Student: An arginine stands out on the strands of this site, with several more around it. The target is a bacterial Tir chaperone family protein, and the design is a 63-residue minibinder.

Target: MVNDYLRRFASASELDVSPLDEDGYAEVSRGSAKVGVNVLEEHGVLLLLSRIMDVPKEEREGFYRRLLELNFLVTSDAAFAIDRDRDAVYLRAHRRLSGLDYEEFEDLLGKVAEVADEWDDRLAELFPRD

Starting binder: MSELAKFALDLVYEYKDYFSEELFEYLIKQIYENSDPEGDDIIINVLITVAVAMFDLRWKKKN

Folding the sequences together gives this model.
């Protein structure tokens, strides 16, 4: 199911899409962004994940506020979130595979890739780590 | 335990070395506290945390 959706997505979007590996993992590349696609088919879960940037050392409160504003206005069914151990921002989304059709898959994966590509550079520009 | 919780438990132990001790213990606690099928939405958050470790590991292997 999802392997077919990934092939159709690759053809329709013209983005770089790796095939699913033996662990159910694939990558989609859009510009600077890479989206990890994790398919847990036996458990009926799709996980999408993209690393955005490290949390900057300065202006951390303003940075956190901006992430919250983006989650309100931009991310739709995805969310920017901070991984505690890595102190880094990821864009994350998930869906149950039950009832997921291609149009919904395309919309979600395309949105995650689009948001990640747009905001990885824009956040780094607004909050330079140097 | 739900099937998803059992799977998450196996995965968290498999990737134990890629979590801080504090995060590992928190993930285990979350799994046991949400082990009935009603807790599967919380278990997905555990799975996403594992997916972060896997994503980072795959990236570092290529470099």

What are the comparisons based on?

Tutor: Every structure is predicted, and every outcome is computed from the modelled interface rather than measured. Each round mutates the best design so far, called the reference.

Student: Is mutating binder valine 52 to leucine likely to hurt the interaction?

Tutor: Yes, it is predicted to hurt it badly. Val52, on helix 3, nestles against the target's Leu49, Asp83, Arg86 and Tyr90. With leucine, the binder cannot be placed reliably, so there are no new contacts to inspect. The longer side chain may not fit this space.

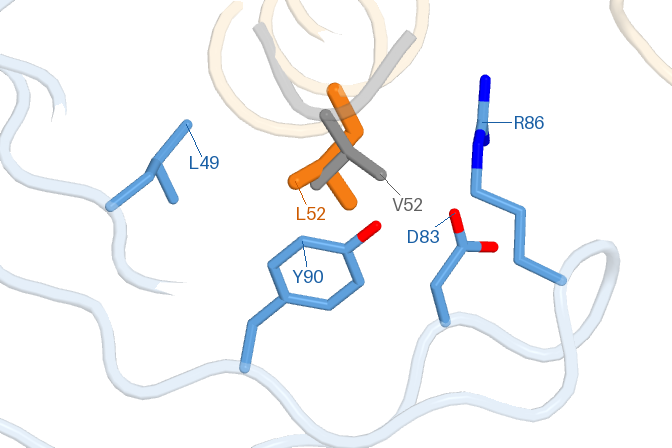
Binder valine 52 to leucine, with the old side chain gray, the new one orange, and target Leu49, Asp83, Arg86 and Tyr90 blue. Here and below, any dashes link polar atoms that lie close in one sampled model; the discussion ignores those that don't recur across predictions.

Student: Does the variant with isoleucine 44 to threonine retain less affinity than the reference?

Tutor: Yes, far less is predicted. Binder Ile44, also on helix 3, rests against the target's His94 and Arg96, while the threonine variant has no dependable bound arrangement. Threonine keeps the branching but is smaller and polar, which suggests that nonpolar bulk matters here.

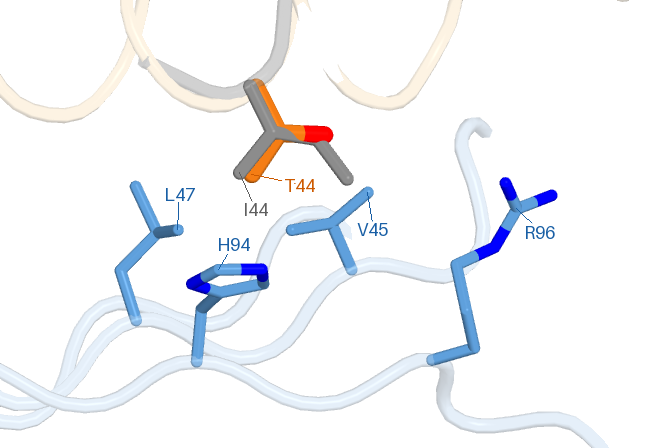
Binder isoleucine 44 to threonine, with target Val45, Leu47, His94 and Arg96.

Student: With phenylalanine 19 to methionine and lysine 62 to arginine, does the binder hold on more tightly?

Tutor: Seemingly not; its predicted grip stays similar. Either residue at loop position 19 only grazes the target's Asp85. On helix 3, Arg62 keeps the positive charge and the salt bridge that Lys62 makes with the target's Glu27. Neither mutation is kept.

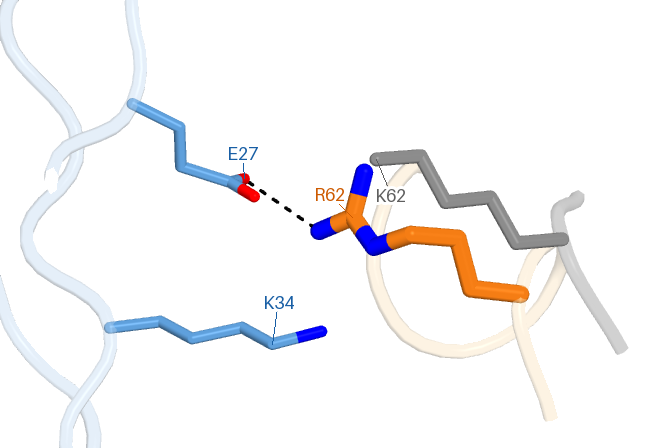
Binder lysine 62 to arginine, with target Glu27 and Lys34.

Student: Which direction does binding move with aspartate 41 to tyrosine?

Tutor: Nowhere; the prediction stays flat. Binder Asp41, on helix 3, forms a salt bridge with the target's Arg96, whereas tyrosine finds no lasting partner. That bridge appears dispensable in this design, though the reference keeps it.

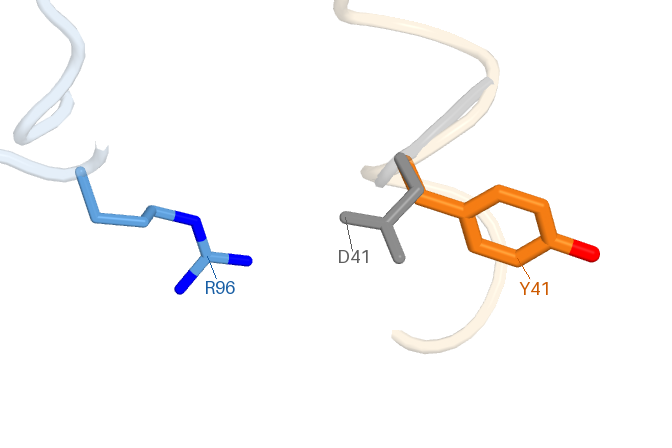
Binder aspartate 41 to tyrosine, with target Arg96.

Student: What's the effect of asparagine 45 to serine together with valine 52 to serine?

Tutor: Negative, as modelled. On helix 3, binder Asn45 hydrogen-bonds to the target's Arg92, which Ser45 hardly reaches. Binder Ser52 hydrogen-bonds to target Asp83 and still meets Tyr90, but loses valine's packing against Leu49 and Arg86. Elsewhere, binder Tyr18 gains a backbone hydrogen bond to target Arg86, and binder Arg58 loses its bridge to target Asp21. Lost packing is a plausible cause, but either mutation could be responsible.

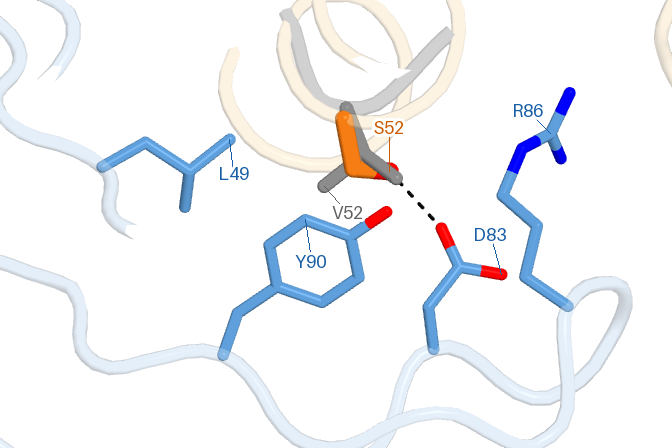
Binder valine 52 to serine, with target Leu49, Asp83, Arg86 and Tyr90.

Student: Is alanine 53 to valine likely to hurt the interaction?

Tutor: No, it is predicted to help. Both residues, on helix 3, only brush the target's Arg86, so the contacts don't explain the gain. Val53 enters the reference.

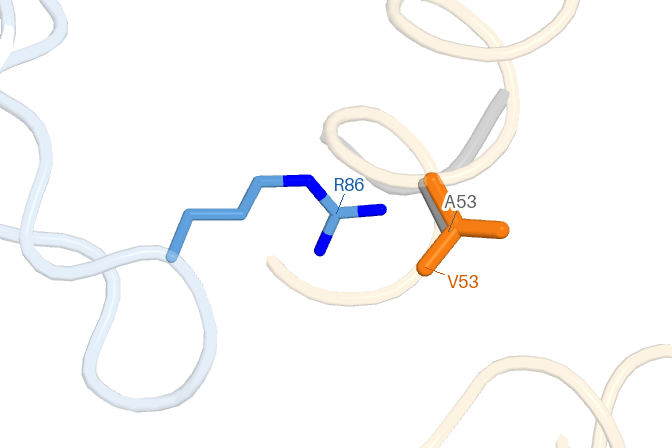
Binder alanine 53 to valine, with target Arg86.

Student: Does the binder retain less affinity with serine 20 to glutamate and glutamate 22 to serine?

Tutor: No, its computed affinity is about the same. In the binder's loop, Glu20 keeps the backbone hydrogen bond to target Asp85 and gains a salt bridge to target Arg84, but trades serine's other hydrogen bond for a negative charge beside Asp85. On helix 2, Ser22 replaces a bridge to that same arginine with a hydrogen bond. Gains and losses may cancel, and the reference stands.

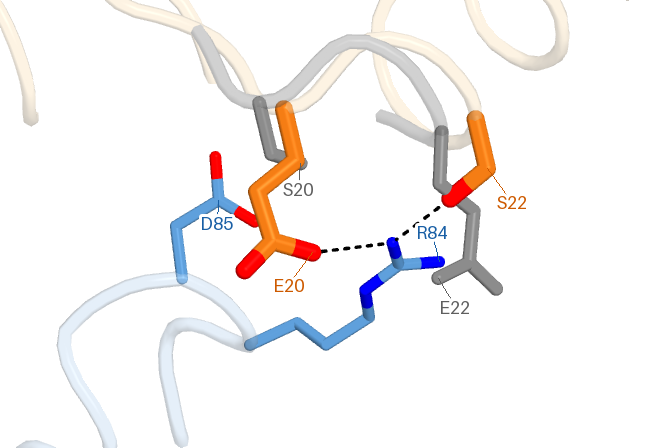
Binder serine 20 to glutamate and glutamate 22 to serine, with target Arg84 and Asp85.

Student: Does arginine 58 to leucine make the binder hold on more tightly?

Tutor: Seemingly not; its modelled grip loosens. Both side chains, on helix 3, lie against the target's Tyr25, but binder Trp59 loses its contact with target Lys34. That loss may contribute, and arginine's charge may better suit the target's nearby acidic residues. Arg58 stays.

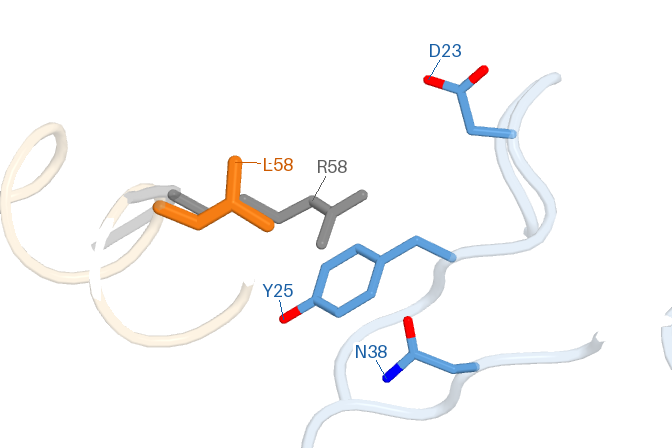
Binder arginine 58 to leucine, with target Asp23, Tyr25 and Asn38.

Student: Which way does binding move with phenylalanine 55 to leucine?

Tutor: Upward, in the prediction. On helix 3, Phe55 touches the target's Gly36 and Leu49, while Leu55 touches its Tyr25 and Leu49. A smaller nonpolar side chain may settle better against these strands. Binder Trp59 again loses target Lys34, so that loss alone is a weak explanation for the previous round. Leu55 is carried forward.

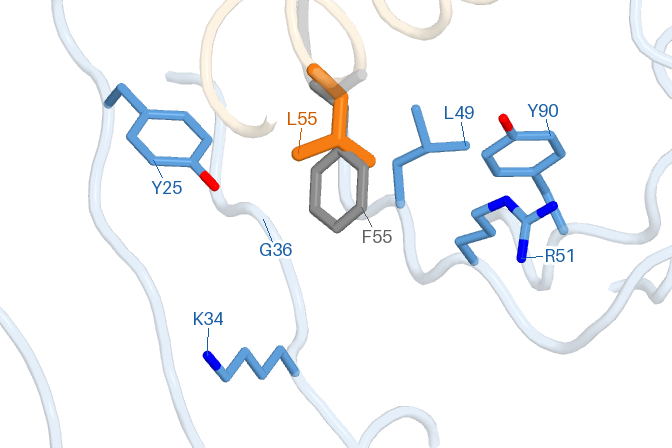
Binder phenylalanine 55 to leucine, with target Tyr25, Lys34, Gly36, Leu49, Arg51 and Tyr90.

Student: What's the effect of glutamate 22 to glutamine?

Tutor: Neutral, by the prediction. Binder Glu22 lies against the target's Arg84 and forms a salt bridge with it, while uncharged glutamine scarcely makes contact. This bridge also seems to add little, and the reference is unchanged.

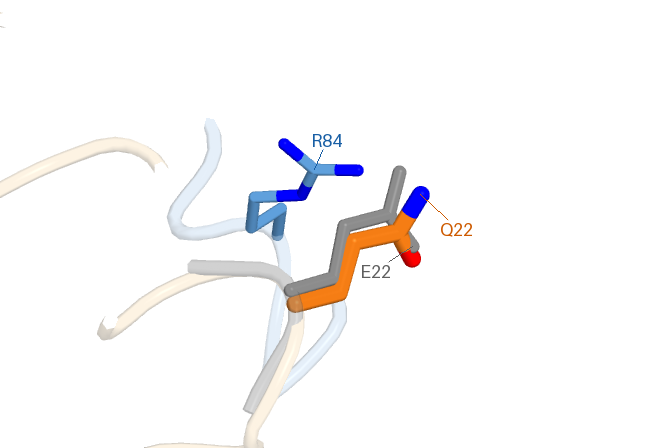
Binder glutamate 22 to glutamine, with target Arg84.

Student: Are phenylalanine 7 to asparagine and asparagine 45 to tyrosine likely to hurt?

Tutor: Yes, predicted binding falls sharply. On helix 1, Phe7 covers the target's Leu40 and His43. Asn7 keeps touching His43 and makes hydrogen bonds involving backbone atoms with it and target Glu42, but leaves Leu40. Binder Tyr45 leans on target Arg92 in place of a hydrogen bond, and binder Leu47 gains contact with target His43. Uncovering a nonpolar patch or losing that hydrogen bond could be costly; this round cannot separate them.

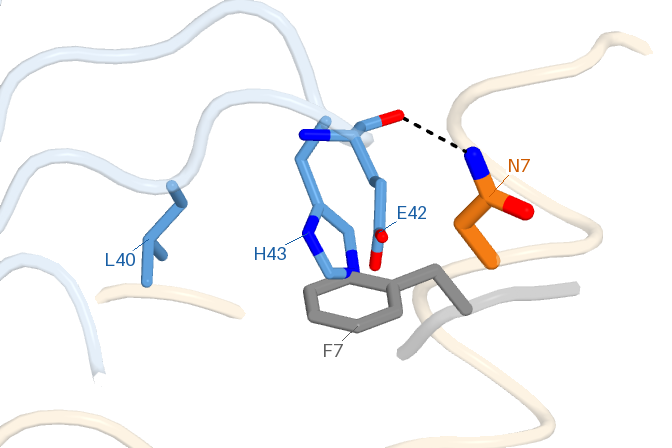
Binder phenylalanine 7 to asparagine, with target Leu40, Glu42 and His43.

Student: Does glutamate 3 to lysine leave less affinity than the reference has?

Tutor: No, about the same is expected. On helix 1, Glu3 only skims the target's His43, while Lys3 rests against it. The closer contact and reversed charge bring no evident benefit, so Glu3 stays.

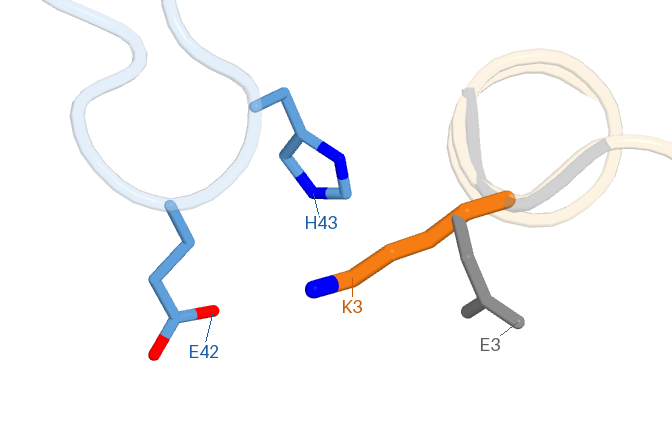
Binder glutamate 3 to lysine, with target Glu42 and His43.

Student: With leucine 23 to aspartate and aspartate 41 to glutamate, is the hold tighter?

Tutor: Seemingly not; the predicted grip loosens. On helix 2, Leu23 sits against the target's Arg84 and Asp85. Asp23 bridges to the arginine but puts like charges together at the aspartate. Binder Glu41 keeps the bridge to target Arg96 and adds a hydrogen bond to target His94. Meanwhile, target Arg86 gains a backbone hydrogen bond with binder Tyr18 but loses packing with binder Val52 and its bridge to binder Asp56. Repulsion may contribute, and the pair is dropped.

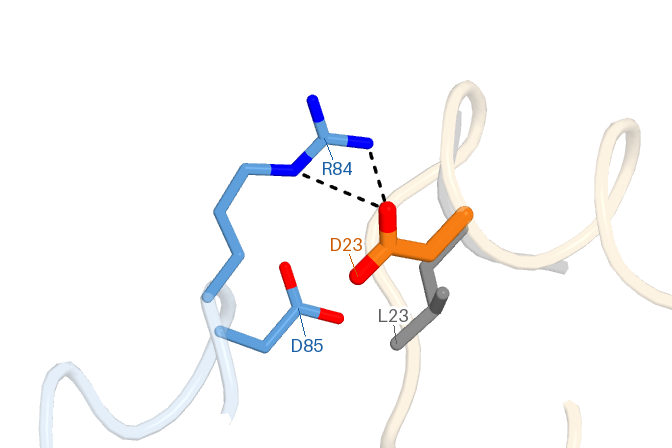
Binder leucine 23 to aspartate, with target Arg84 and Asp85.

Student: Which direction does binding move with phenylalanine 7 to tyrosine?

Tutor: Nowhere; computed binding stays level. Both rings cover the target's Leu40 and His43, suggesting that the ring does the work and the hydroxyl is merely tolerated. The binder keeps Phe7.

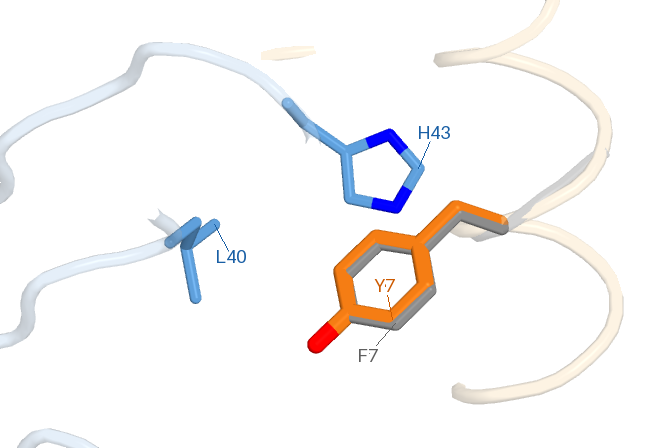
Binder phenylalanine 7 to tyrosine, with target Leu40 and His43.

Student: What does glutamate 3 to proline do to binding?

Tutor: Neutral is the prediction. Either residue makes only glancing contact with the target's His43. Proline often disrupts helices but is easier to accommodate near their start, which may apply here. It isn't adopted.

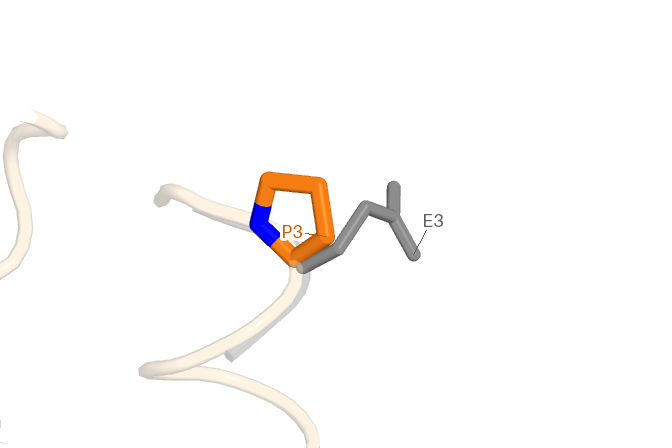
Binder glutamate 3 to proline, with no target residue close enough to be drawn.

Student: Is leucine 23 to threonine, with aspartate 41 to glutamate, likely to hurt?

Tutor: No, the pair is expected to help. Binder Thr23 gives up leucine's contact with target Arg84 but still touches target Asp85 and now hydrogen-bonds to it. The longer binder Glu41 again reaches both target His94 and Arg96. This variant differs from the earlier Glu41 variant only at position 23, so threonine is favored over aspartate there, plausibly because a neutral hydroxyl suits an acidic neighbor. The gain over the reference can't be assigned to either mutation alone, and both are kept.

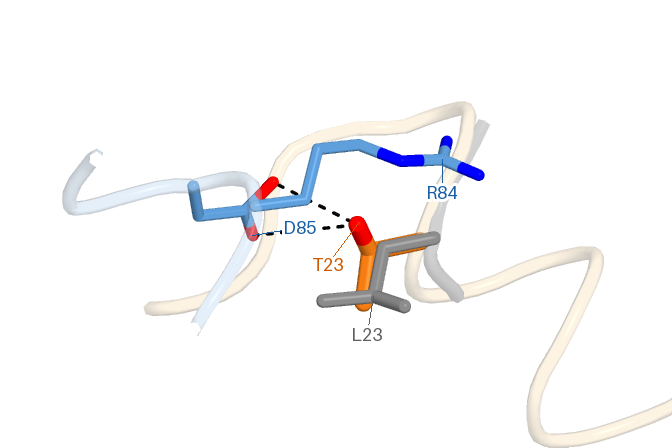
Binder leucine 23 to threonine, with target Arg84 and Asp85.

Student: Does the variant with asparagine 45 to aspartate and alanine 51 to phenylalanine retain less affinity?

Tutor: No, it is predicted to hold more. Binder Asp45 turns the hydrogen bond with target Arg92 into a salt bridge. Further along helix 3, Ala51 hardly reaches the target's Leu47 and Leu49, whereas Phe51 spreads over its Asn38, Leu40 and Leu47.

Other contacts shift too. Binder Tyr18 gains a backbone hydrogen bond to target Arg86, and binder Leu55 and Trp59 meet target Ser50 and Arg51, respectively. Binder Glu22 loses packing against target Arg84, and binder Asp56 and Arg58 lose bridges to target Arg86 and Asp21. Charge pairing and added nonpolar coverage could both help, but neither is tested alone. Both mutations are kept.

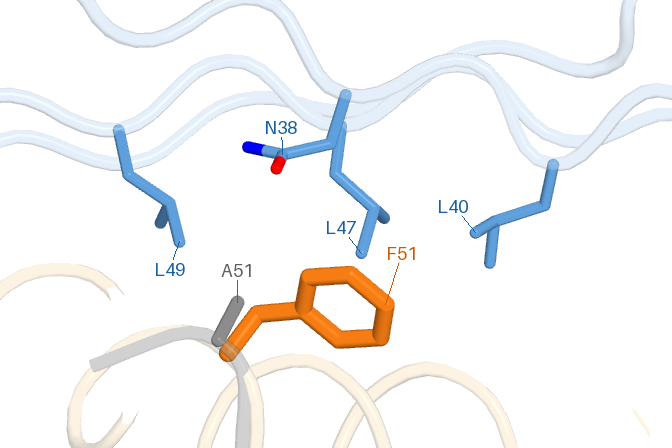
Binder alanine 51 to phenylalanine, with target Asn38, Leu40, Leu47 and Leu49.

Student: Which design comes out best overall?

Tutor: This latest reference, whose new residues are Thr23, Glu41, Asp45, Phe51, Val53 and Leu55. Its predicted binding is far better than the starting design's, and its interface is modelled with confidence.

Final binder: MSELAKFALDLVYEYKDYFSEETFEYLIKQIYENSDPEGDEIIIDVLITVFVVMLDLRWKKKN

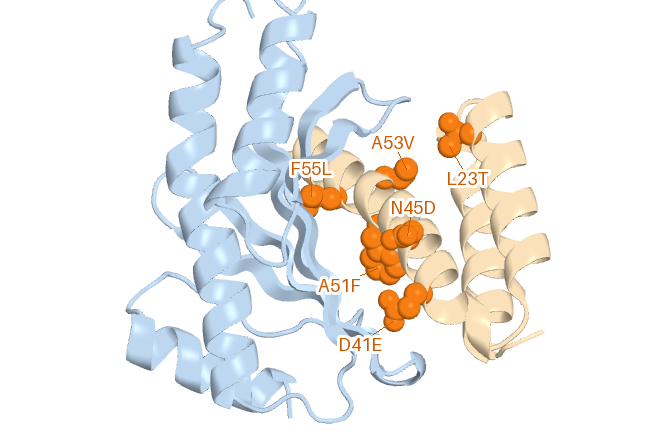
The whole final complex, with the target pale blue, the binder pale orange, and side chains that differ from the start as orange spheres.

Student: So what does this target want from a binder?

Tutor: The predictions favor a helix that lays nonpolar side chains across the target's strands, here binder Ile44, Ile48, Phe51, Val52 and Leu55, although Ile48 is never varied. Fit seems to matter more than sheer size, since leucine beats phenylalanine at 55 but fares far worse than valine at 52. On helix 1, either phenylalanine or tyrosine at 7 serves to cover target Leu40 and His43. Valine is favored over alanine at binder position 53, and arginine over leucine at 58, for reasons the contacts leave open.

Around that core, the favored design pairs binder Glu41 and Asp45 with target Arg96 and Arg92, and offers binder Thr23's hydroxyl to target Asp85, though each arrives with another mutation. Salt bridges are no guarantee, as those from binder Asp41 and Glu22 can each go with little predicted cost.

In the binder, the predictions argue most directly against threonine at 44 and leucine at 52. Paired mutations also suggest avoiding serines at 45 and 52, asparagine at 7 with tyrosine at 45, and a negative charge at 23 beside the target's Asp85.